Mutating a minibinder against a CYTH domain-containing protein

The target is a CYTH domain-containing protein from Lysinibacillus xylanilyticus.

Target sequence: MAQQLEIEFKNLLTKQQYEHLLQAFNIPENAIHRQTNHYFDTPSQAIRKLQSGLRIRQIDKYFECTLKEKNAEHAHLETTDELTAEQAKKMLAGEGFYAPEVAKRLALFNISLEKLAVFGSLTTDRVEIPYRDGLLVFDHSFYLQCDDYEVEYESKDAIKGNAIFDEFLQQYGIEKRVTDKKIARFMKALQMNN

Starting binder sequence: SSNLSPEEQRELYNEMVREFLDIIGEFAEENGYLYYNDDFDFDEFSDELFETDDVQDLMEEFDIDEDDLREWFRENGYKMLDLVYIREIFR

Co-folded model of the target and the binder:
Amino acid sequence: MAQQLEIEFKNLLTKQQYEHLLQAFNIPENAIHRQTNHYFDTPSQAIRKLQSGLRIRQIDKYFECTLKEKNAEHAHLETTDELTAEQAKKMLAGEGFYAPEVAKRLALFNISLEKLAVFGSLTTDRVEIPYRDGLLVFDHSFYLQCDDYEVEYESKDAIKGNAIFDEFLQQYGIEKRVTDKKIARFMKALQMNN
Amino acid sequence: SSNLSPEEQRELYNEMVREFLDIIGEFAEENGYLYYNDDFDFDEFSDELFETDDVQDLMEEFDIDEDDLREWFRENGYKMLDLVYIREIFR
């Protein structure tokens, strides 16, 4: 079992910023890996009520089940079980639960495993790059007939990680999320000048 | 605008959806809807949401008719709410 405290910093990207980062880091096409997340809850939304999320992630023939529990604004407790393809297929069909470490966490909250079902799925093209003392991630996600782009930095130290991520964003001219409305107004003004 | 390229139209749609998701997420969190349950009333939520200044500003910014956005939200609103929750937990 791999239970980790994940410290992450995230920011949305424009398409142009994403493409720029791929070029700046010399990312070849074969380093971009597609993953599909299937999200689970009970009909009473018991996992959502715990401010938690449960997913099976598929990357090619690799499958894992993860329970993500929010502990702090930038920190999450992740419990992960690797699955065989047959185990994943059965879980996705509602035919059993084969993630033992996740099951132990869910039992602490008296969540009924047999009531868990998929309620949605998300596909992402992901790049992972060792960066400083952590991991830099570029994501291109698809949903609702649209897509978005995101960068995240995974760190083992919240203070150092925050500083590294701020420096990264500044280096590449990426504004923090809090200014999203300002960016939208700029894009609308640019469209009116067309 | 009728002169936008297909790519420009897609980028505009993507921007609208992302901004709307942010508005919905903030509204849901501020009003206790982020972790909704069996008592959730979608029509009531929708009416309250569309009365906010943020949604009015969105419609003005993107030049969207309110009836059109309400219809889009009826078709996509539950998926939007699921995405808001997923974004909060996994983003």

All structures and binding effects described here are computed by a prediction model, with none measured in the laboratory.

What does E7→Y + R87→E + I89→S + R91→Y do to the starting binder? Its E7 grazes target K15, R87 lies near the like-charged target R177, and I89 rests against target Q51 and S52. Binder R91 forms salt bridges with target D148 and E150 and a backbone hydrogen bond to target K10.

Predicted affinity decreases, so the start remains the baseline. Y7 contacts target K15 and Y91 meets target K10 and E150, but the salt bridges vanish and S89 makes little contact. E87 also sits near target D148, probably trading one repulsion for another.

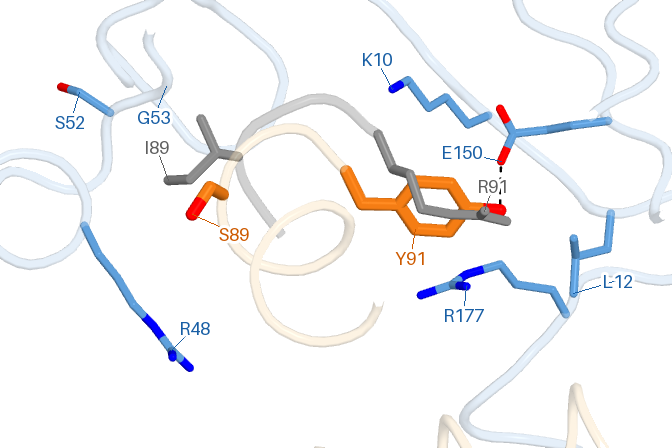
R91→Y and I89→S near target K10, S52 and E150, with old side chains gray, new ones orange and target residues blue. In every panel, a dashed line is a polar contact in that particular model; a bond that most other predictions lack is treated as absent in the text.

How does L34→G + N37→M + E88→K + F90→V fare? Binder L34 and N37 skim target R48 and Q45, respectively, and E88 has no stable contact. Binder F90 nestles against target Y39, G53, R55 and K68, its backbone hydrogen-bonded to target K10.

The variant is dropped as predicted affinity decreases. G34, M37 and K88 make no lasting contact, and V90 keeps only target Y39 and G53. Valine is probably too small to replace the ring, though it is not tested alone.

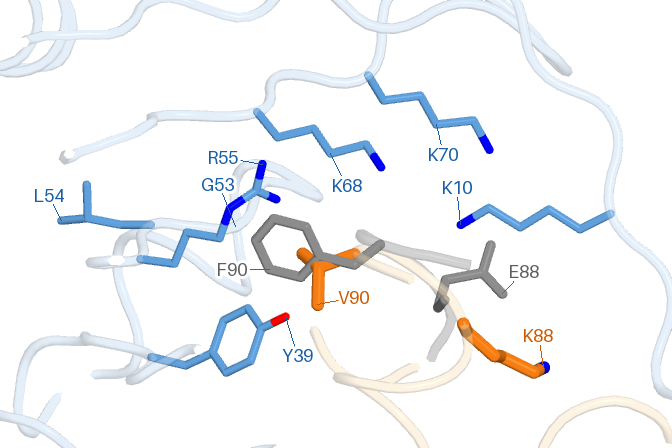
F90→V and E88→K, with target Y39, G53, R55 and K68.

What about Y13→F + Y35→L + Y36→F? Binder Y13 hydrogen-bonds to the backbone of target L144 and leans on target C146. In a binder loop, Y35 lies against target R48 and Q51, and Y36 against target Q45.

Predicted affinity again decreases, leaving the baseline unchanged. F36 retains its contact, but L35 loses its partners, and F13 has no hydroxyl to offer the target backbone. Either loss could matter.

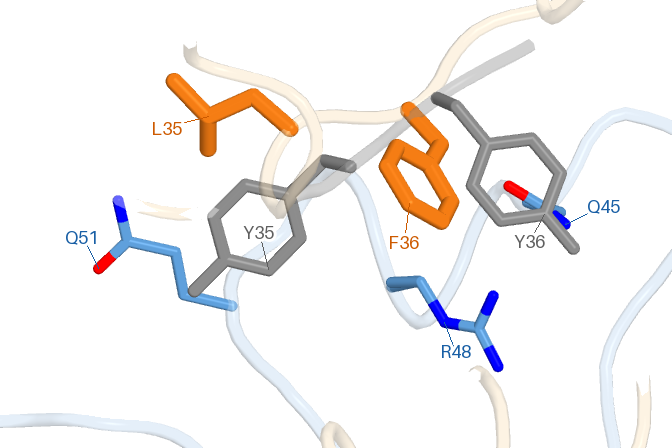
Y36→F and Y35→L beside target Q45, R48 and Q51.

What happens with R91→W alone? This last residue of the binder pairs with target D148 and E150 and bonds through its backbone to target K10.

Predicted affinity increases, and W91 enters the baseline. The tryptophan gives up those polar contacts to settle against target L122 and Y143, while binder Y85 gains contacts with target Q45 and R48. Covering this hydrophobic patch seems to outweigh the lost salt bridges.

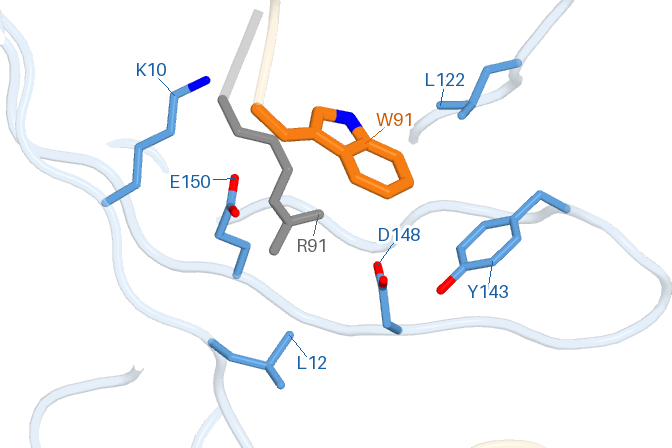
R91→W among target L122, Y143, D148 and E150.

How does helix 4 of the binder respond to L83→N + R87→Q + F90→Y? L83 sits against target L122, Y143 and L144, R87 now has no stable partner, and F90 occupies the site around target Y39 and R55.

There is a large decrease in predicted affinity, and the baseline stands. The model cannot place this variant reliably, so its contacts are unknown. Putting polar groups at two hydrophobic contact points is a plausible cause.

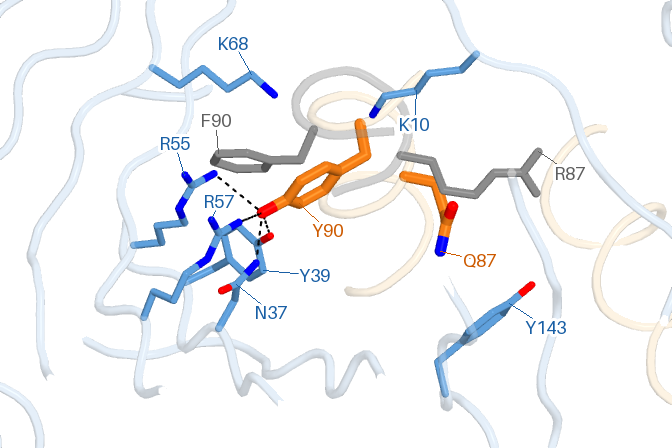
F90→Y and R87→Q, with target Y39, R55, K68 and Y143.

What follows from N37→Y + W72→Y + V84→I? Binder N37 and W72 have no persistent target contact here, and V84 only brushes target R48.

All three are carried forward, as predicted affinity increases. Y37 stays clear of the target, while Y72 and I84 lightly touch target L144 and R48, respectively. Elsewhere, binder V17 gains target L144 and binder Y35 gains target R48. The mutated residues' own contacts do not explain the improvement.

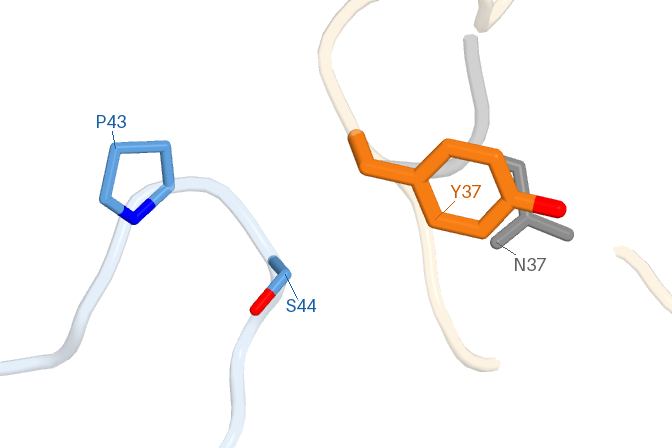
N37→Y, shown with target P43 and S44.

Where does E48→D + M59→I + F90→Y + W91→R lead? Binder E48 and M59 do not engage the target. F90 holds its site around target Y39, and W91 covers target L122 and Y143.

Predicted affinity decreases sharply, and nothing is kept. D48 and I59 remain unengaged, and R91 recovers its salt bridges, but Y90 retains only target G53. Both variants containing Y90 suffer badly, suggesting that this site has no good place for a hydroxyl.

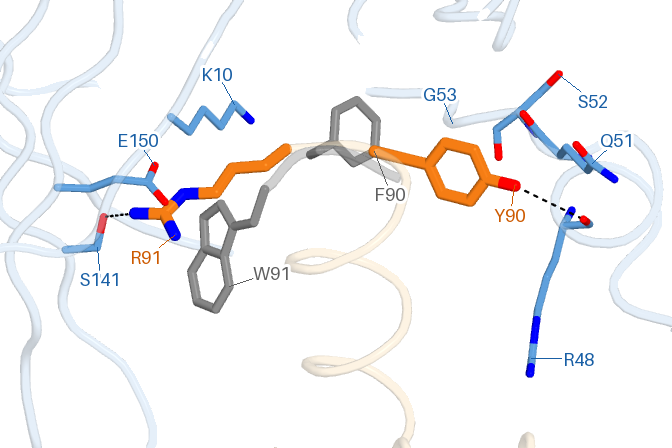
F90→Y and W91→R, with target K10, G53 and E150.

What is the effect of E29→D + Y37→K + R87→F + W91→R? Of these binder residues, only W91 has steady contacts, with target L122 and Y143.

An increase in predicted affinity makes this the baseline. F87 meets target Y143, while R91 hydrogen-bonds to target S141 and pairs with target D148. D29 and K37 make no stable contact, though binder E30 gains a salt bridge to target K182. F87 may take over the tryptophan's job on Y143, letting aromatic contact and charge pairing coexist, but no variant isolates it.

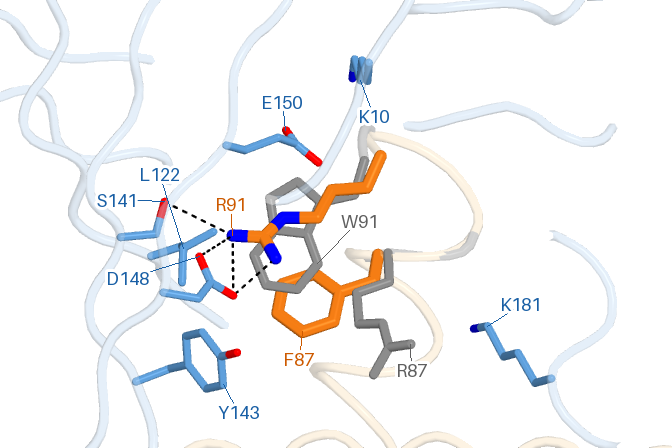
W91→R and R87→F, with target S141, Y143 and D148.

What does E15→Y do by itself? In helix 1 of the binder, E15 forms a salt bridge with target K188.

Predicted affinity decreases, so E15 stays. The tyrosine finds no lasting partner, and the salt bridges from binder D22, E30 and D54 to target K181, K182 and R185 also disappear. Despite new contacts near the binder's C-terminus, removing one acid seems to loosen a wider charged network.

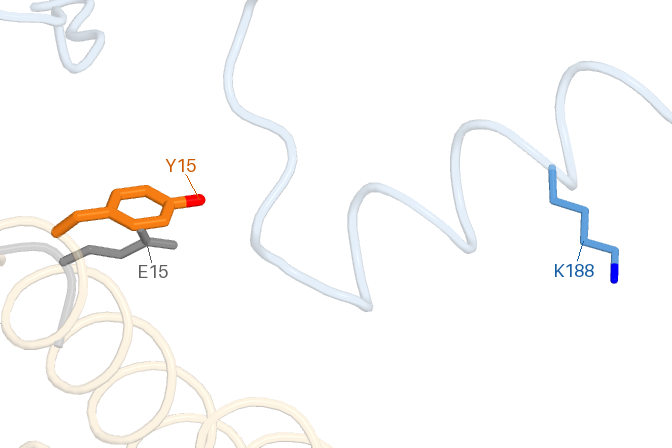
E15→Y beside target K188.

How about E61→R + D82→E + F87→L? Binder E61 also pairs with target K188, while D82 lies against target F119 and F87 against target Y143.

The decrease in predicted affinity is large, and the baseline holds. E82 keeps its contact and L87 touches target L122 and Y143, but R61 has no partner, and binder E30 loses target K182. Reversing a charge that faces a basic patch is a likely contributor, although losing the ring at 87 may also count.

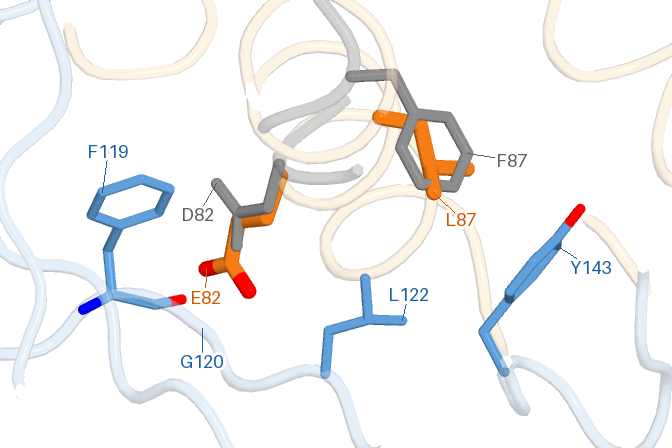
F87→L and D82→E, with target F119, L122 and Y143.

What comes of N14→Q + E19→L + L83→I + F87→Y? Binder N14 touches target C146 and hydrogen-bonds to both the backbone and side chain of target D147. Binder E19 pairs with target K188, L83 contacts target Y143 and L144, and F87 shares Y143.

Predicted affinity decreases steeply, and the variant is set aside. The binder shifts position. Q14 bonds to the backbone of target Q145 instead, L19 loses the salt bridge, and binder Y13 loses its bond to target L144. I83 keeps its partners and Y87 adds a hydrogen bond to target D148, so the disturbance in helix 1 may be the greater cost.

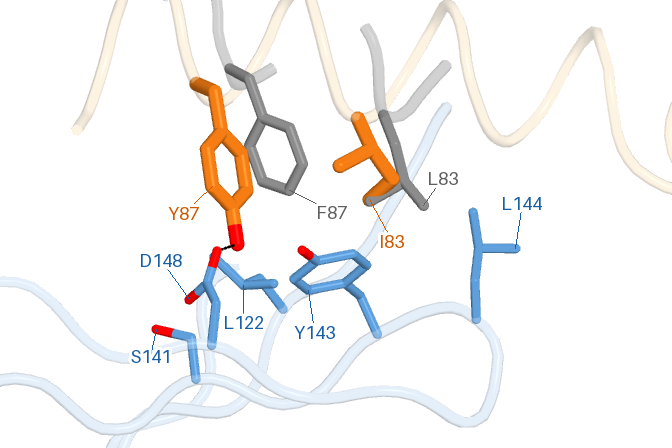
F87→Y and L83→I, with target Y143, L144 and D148.

And E15→Q + V17→L + D22→S + L83→Y? Binder E15 and D22 pair with target K188 and K181, respectively. V17 rests on target L144 and C146, and L83 on target Y143 and L144.

This brings a large decrease in predicted affinity, with no change of baseline. Q15 and S22 cannot form salt bridges. L17 and Y83 keep the old partners, and Y83 adds a hydrogen bond to the backbone of target S121, yet binder Y13 loses its hold on target L144 and C146. Lost charges and crowding by larger side chains could both contribute.

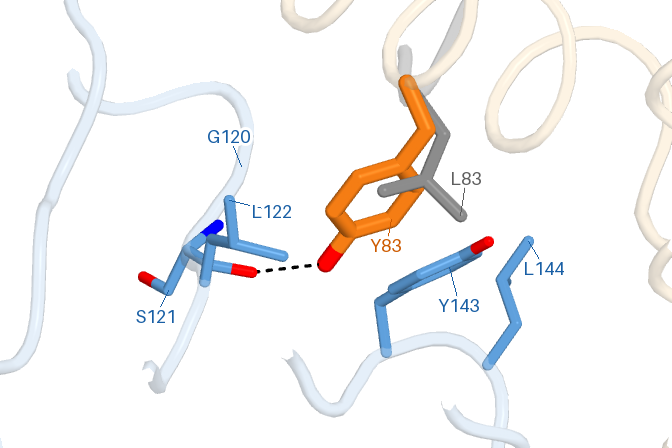
L83→Y, with target S121, Y143 and L144.

How does Y13→F + N14→M + E26→D + E51→D compare? Binder Y13 and N14 hydrogen-bond to target L144 and D147, respectively, and both touch target C146. Binder E26 lies against target K182 and pairs with target R185, while E51 has no steady contact.

Predicted affinity decreases, and the baseline is retained. F13 and M14 lose the hydrogen bonds, the shorter D26 keeps only R185, and D51 remains unengaged. As with the earlier F13 variant, the result suggests that polar bonds along this target stretch matter.

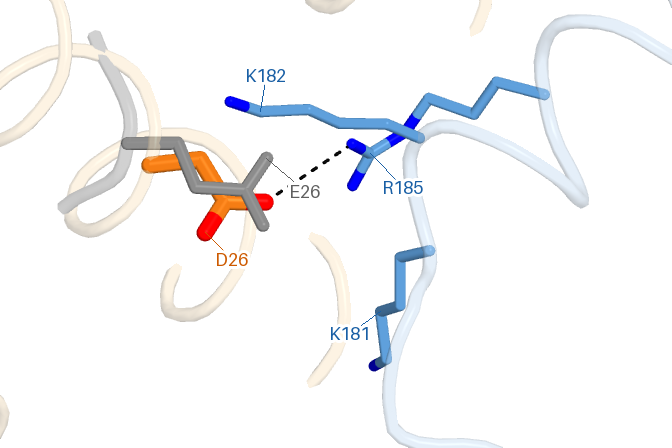
E26→D near target K181, K182 and R185.

What does R10→N + E11→D + Y72→W change? Binder R10 forms a salt bridge with target D147, while E11 and Y72 just reach target Q16 and L144, respectively.

Predicted affinity decreases greatly, so these mutations are discarded. N10 only skims D147, D11 loses contact, and W72 touches L144 as lightly as the tyrosine does. Binder D22 and E30 also lose their salt bridges to target K181 and K182. R10 may help position helix 1, though the contacts cannot apportion the blame.

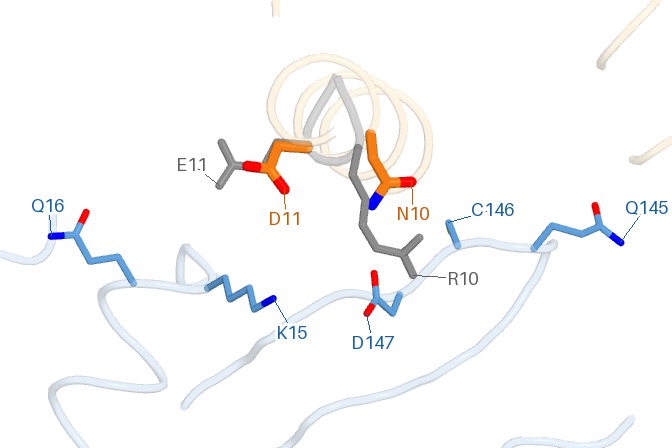
R10→N and E11→D, with target Q16 and D147.

What happens with I89→F on its own? Binder I89 sits against target Q51 and S52.

The mutation is not kept, because predicted affinity decreases. F89 contacts target K70 in place of those partners, suggesting that the ring fits the isoleucine's spot less well.

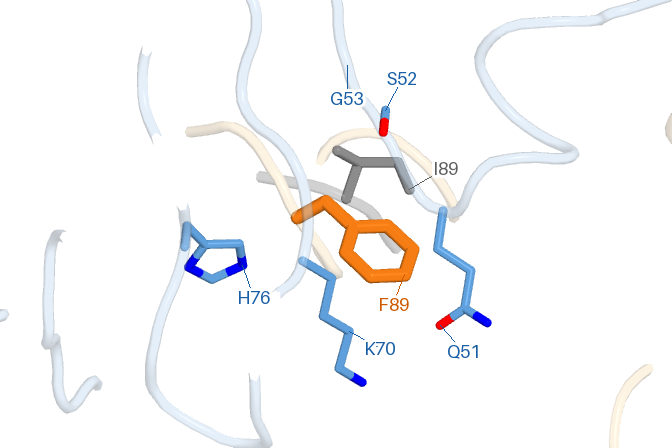
I89→F, with target Q51, S52 and K70.

Which design comes out best overall? It is the baseline carrying E29→D + N37→K + W72→Y + V84→I + R87→F, with R91 restored. Its modelled interface is confident, and it shows a large increase in predicted affinity over the start.

Final binder sequence: SSNLSPEEQRELYNEMVREFLDIIGEFADENGYLYYKDDFDFDEFSDELFETDDVQDLMEEFDIDEDDLREYFRENGYKMLDLIYIFEIFR

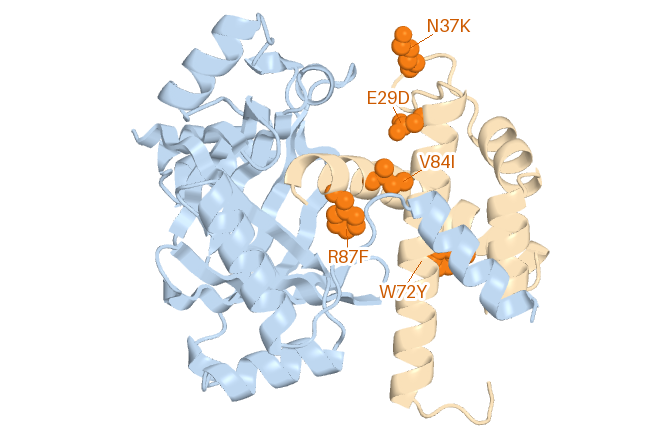
The final complex, with the target pale blue, the binder pale orange and side chains that differ from the start as orange spheres.

So what does this target want from a binder? The predictions favor a largely hydrophobic face on binder helix 4: L83 on target Y143 and L144, Y85 and I86 around target F119, I89 on target Q51 and S52, and F90 against target Y39, G53, R55 and K68. They also favor an aromatic ring on target Y143, from W91 or, in the best design, from F87 with R91 pairing with target D148. In the binder's loop, Y35 and Y36 cover target Q45.

On binder helix 1, the predictions favor hydrogen bonds from Y13 and N14 to target L144 and D147, and a positive R10 opposite D147. Acids at binder 15, 19, 22, 26, 30, 54 and 61 complement the basic patch of target K181, K182, R185 and K188.

The predictions argue against removing those acids or hydrogen-bonding groups, replacing binder L83 or F90, or swapping I89 for a much smaller or bulkier residue. Among these warnings, only E15→Y and I89→F are tested singly, and the rest are inferred from combined mutations.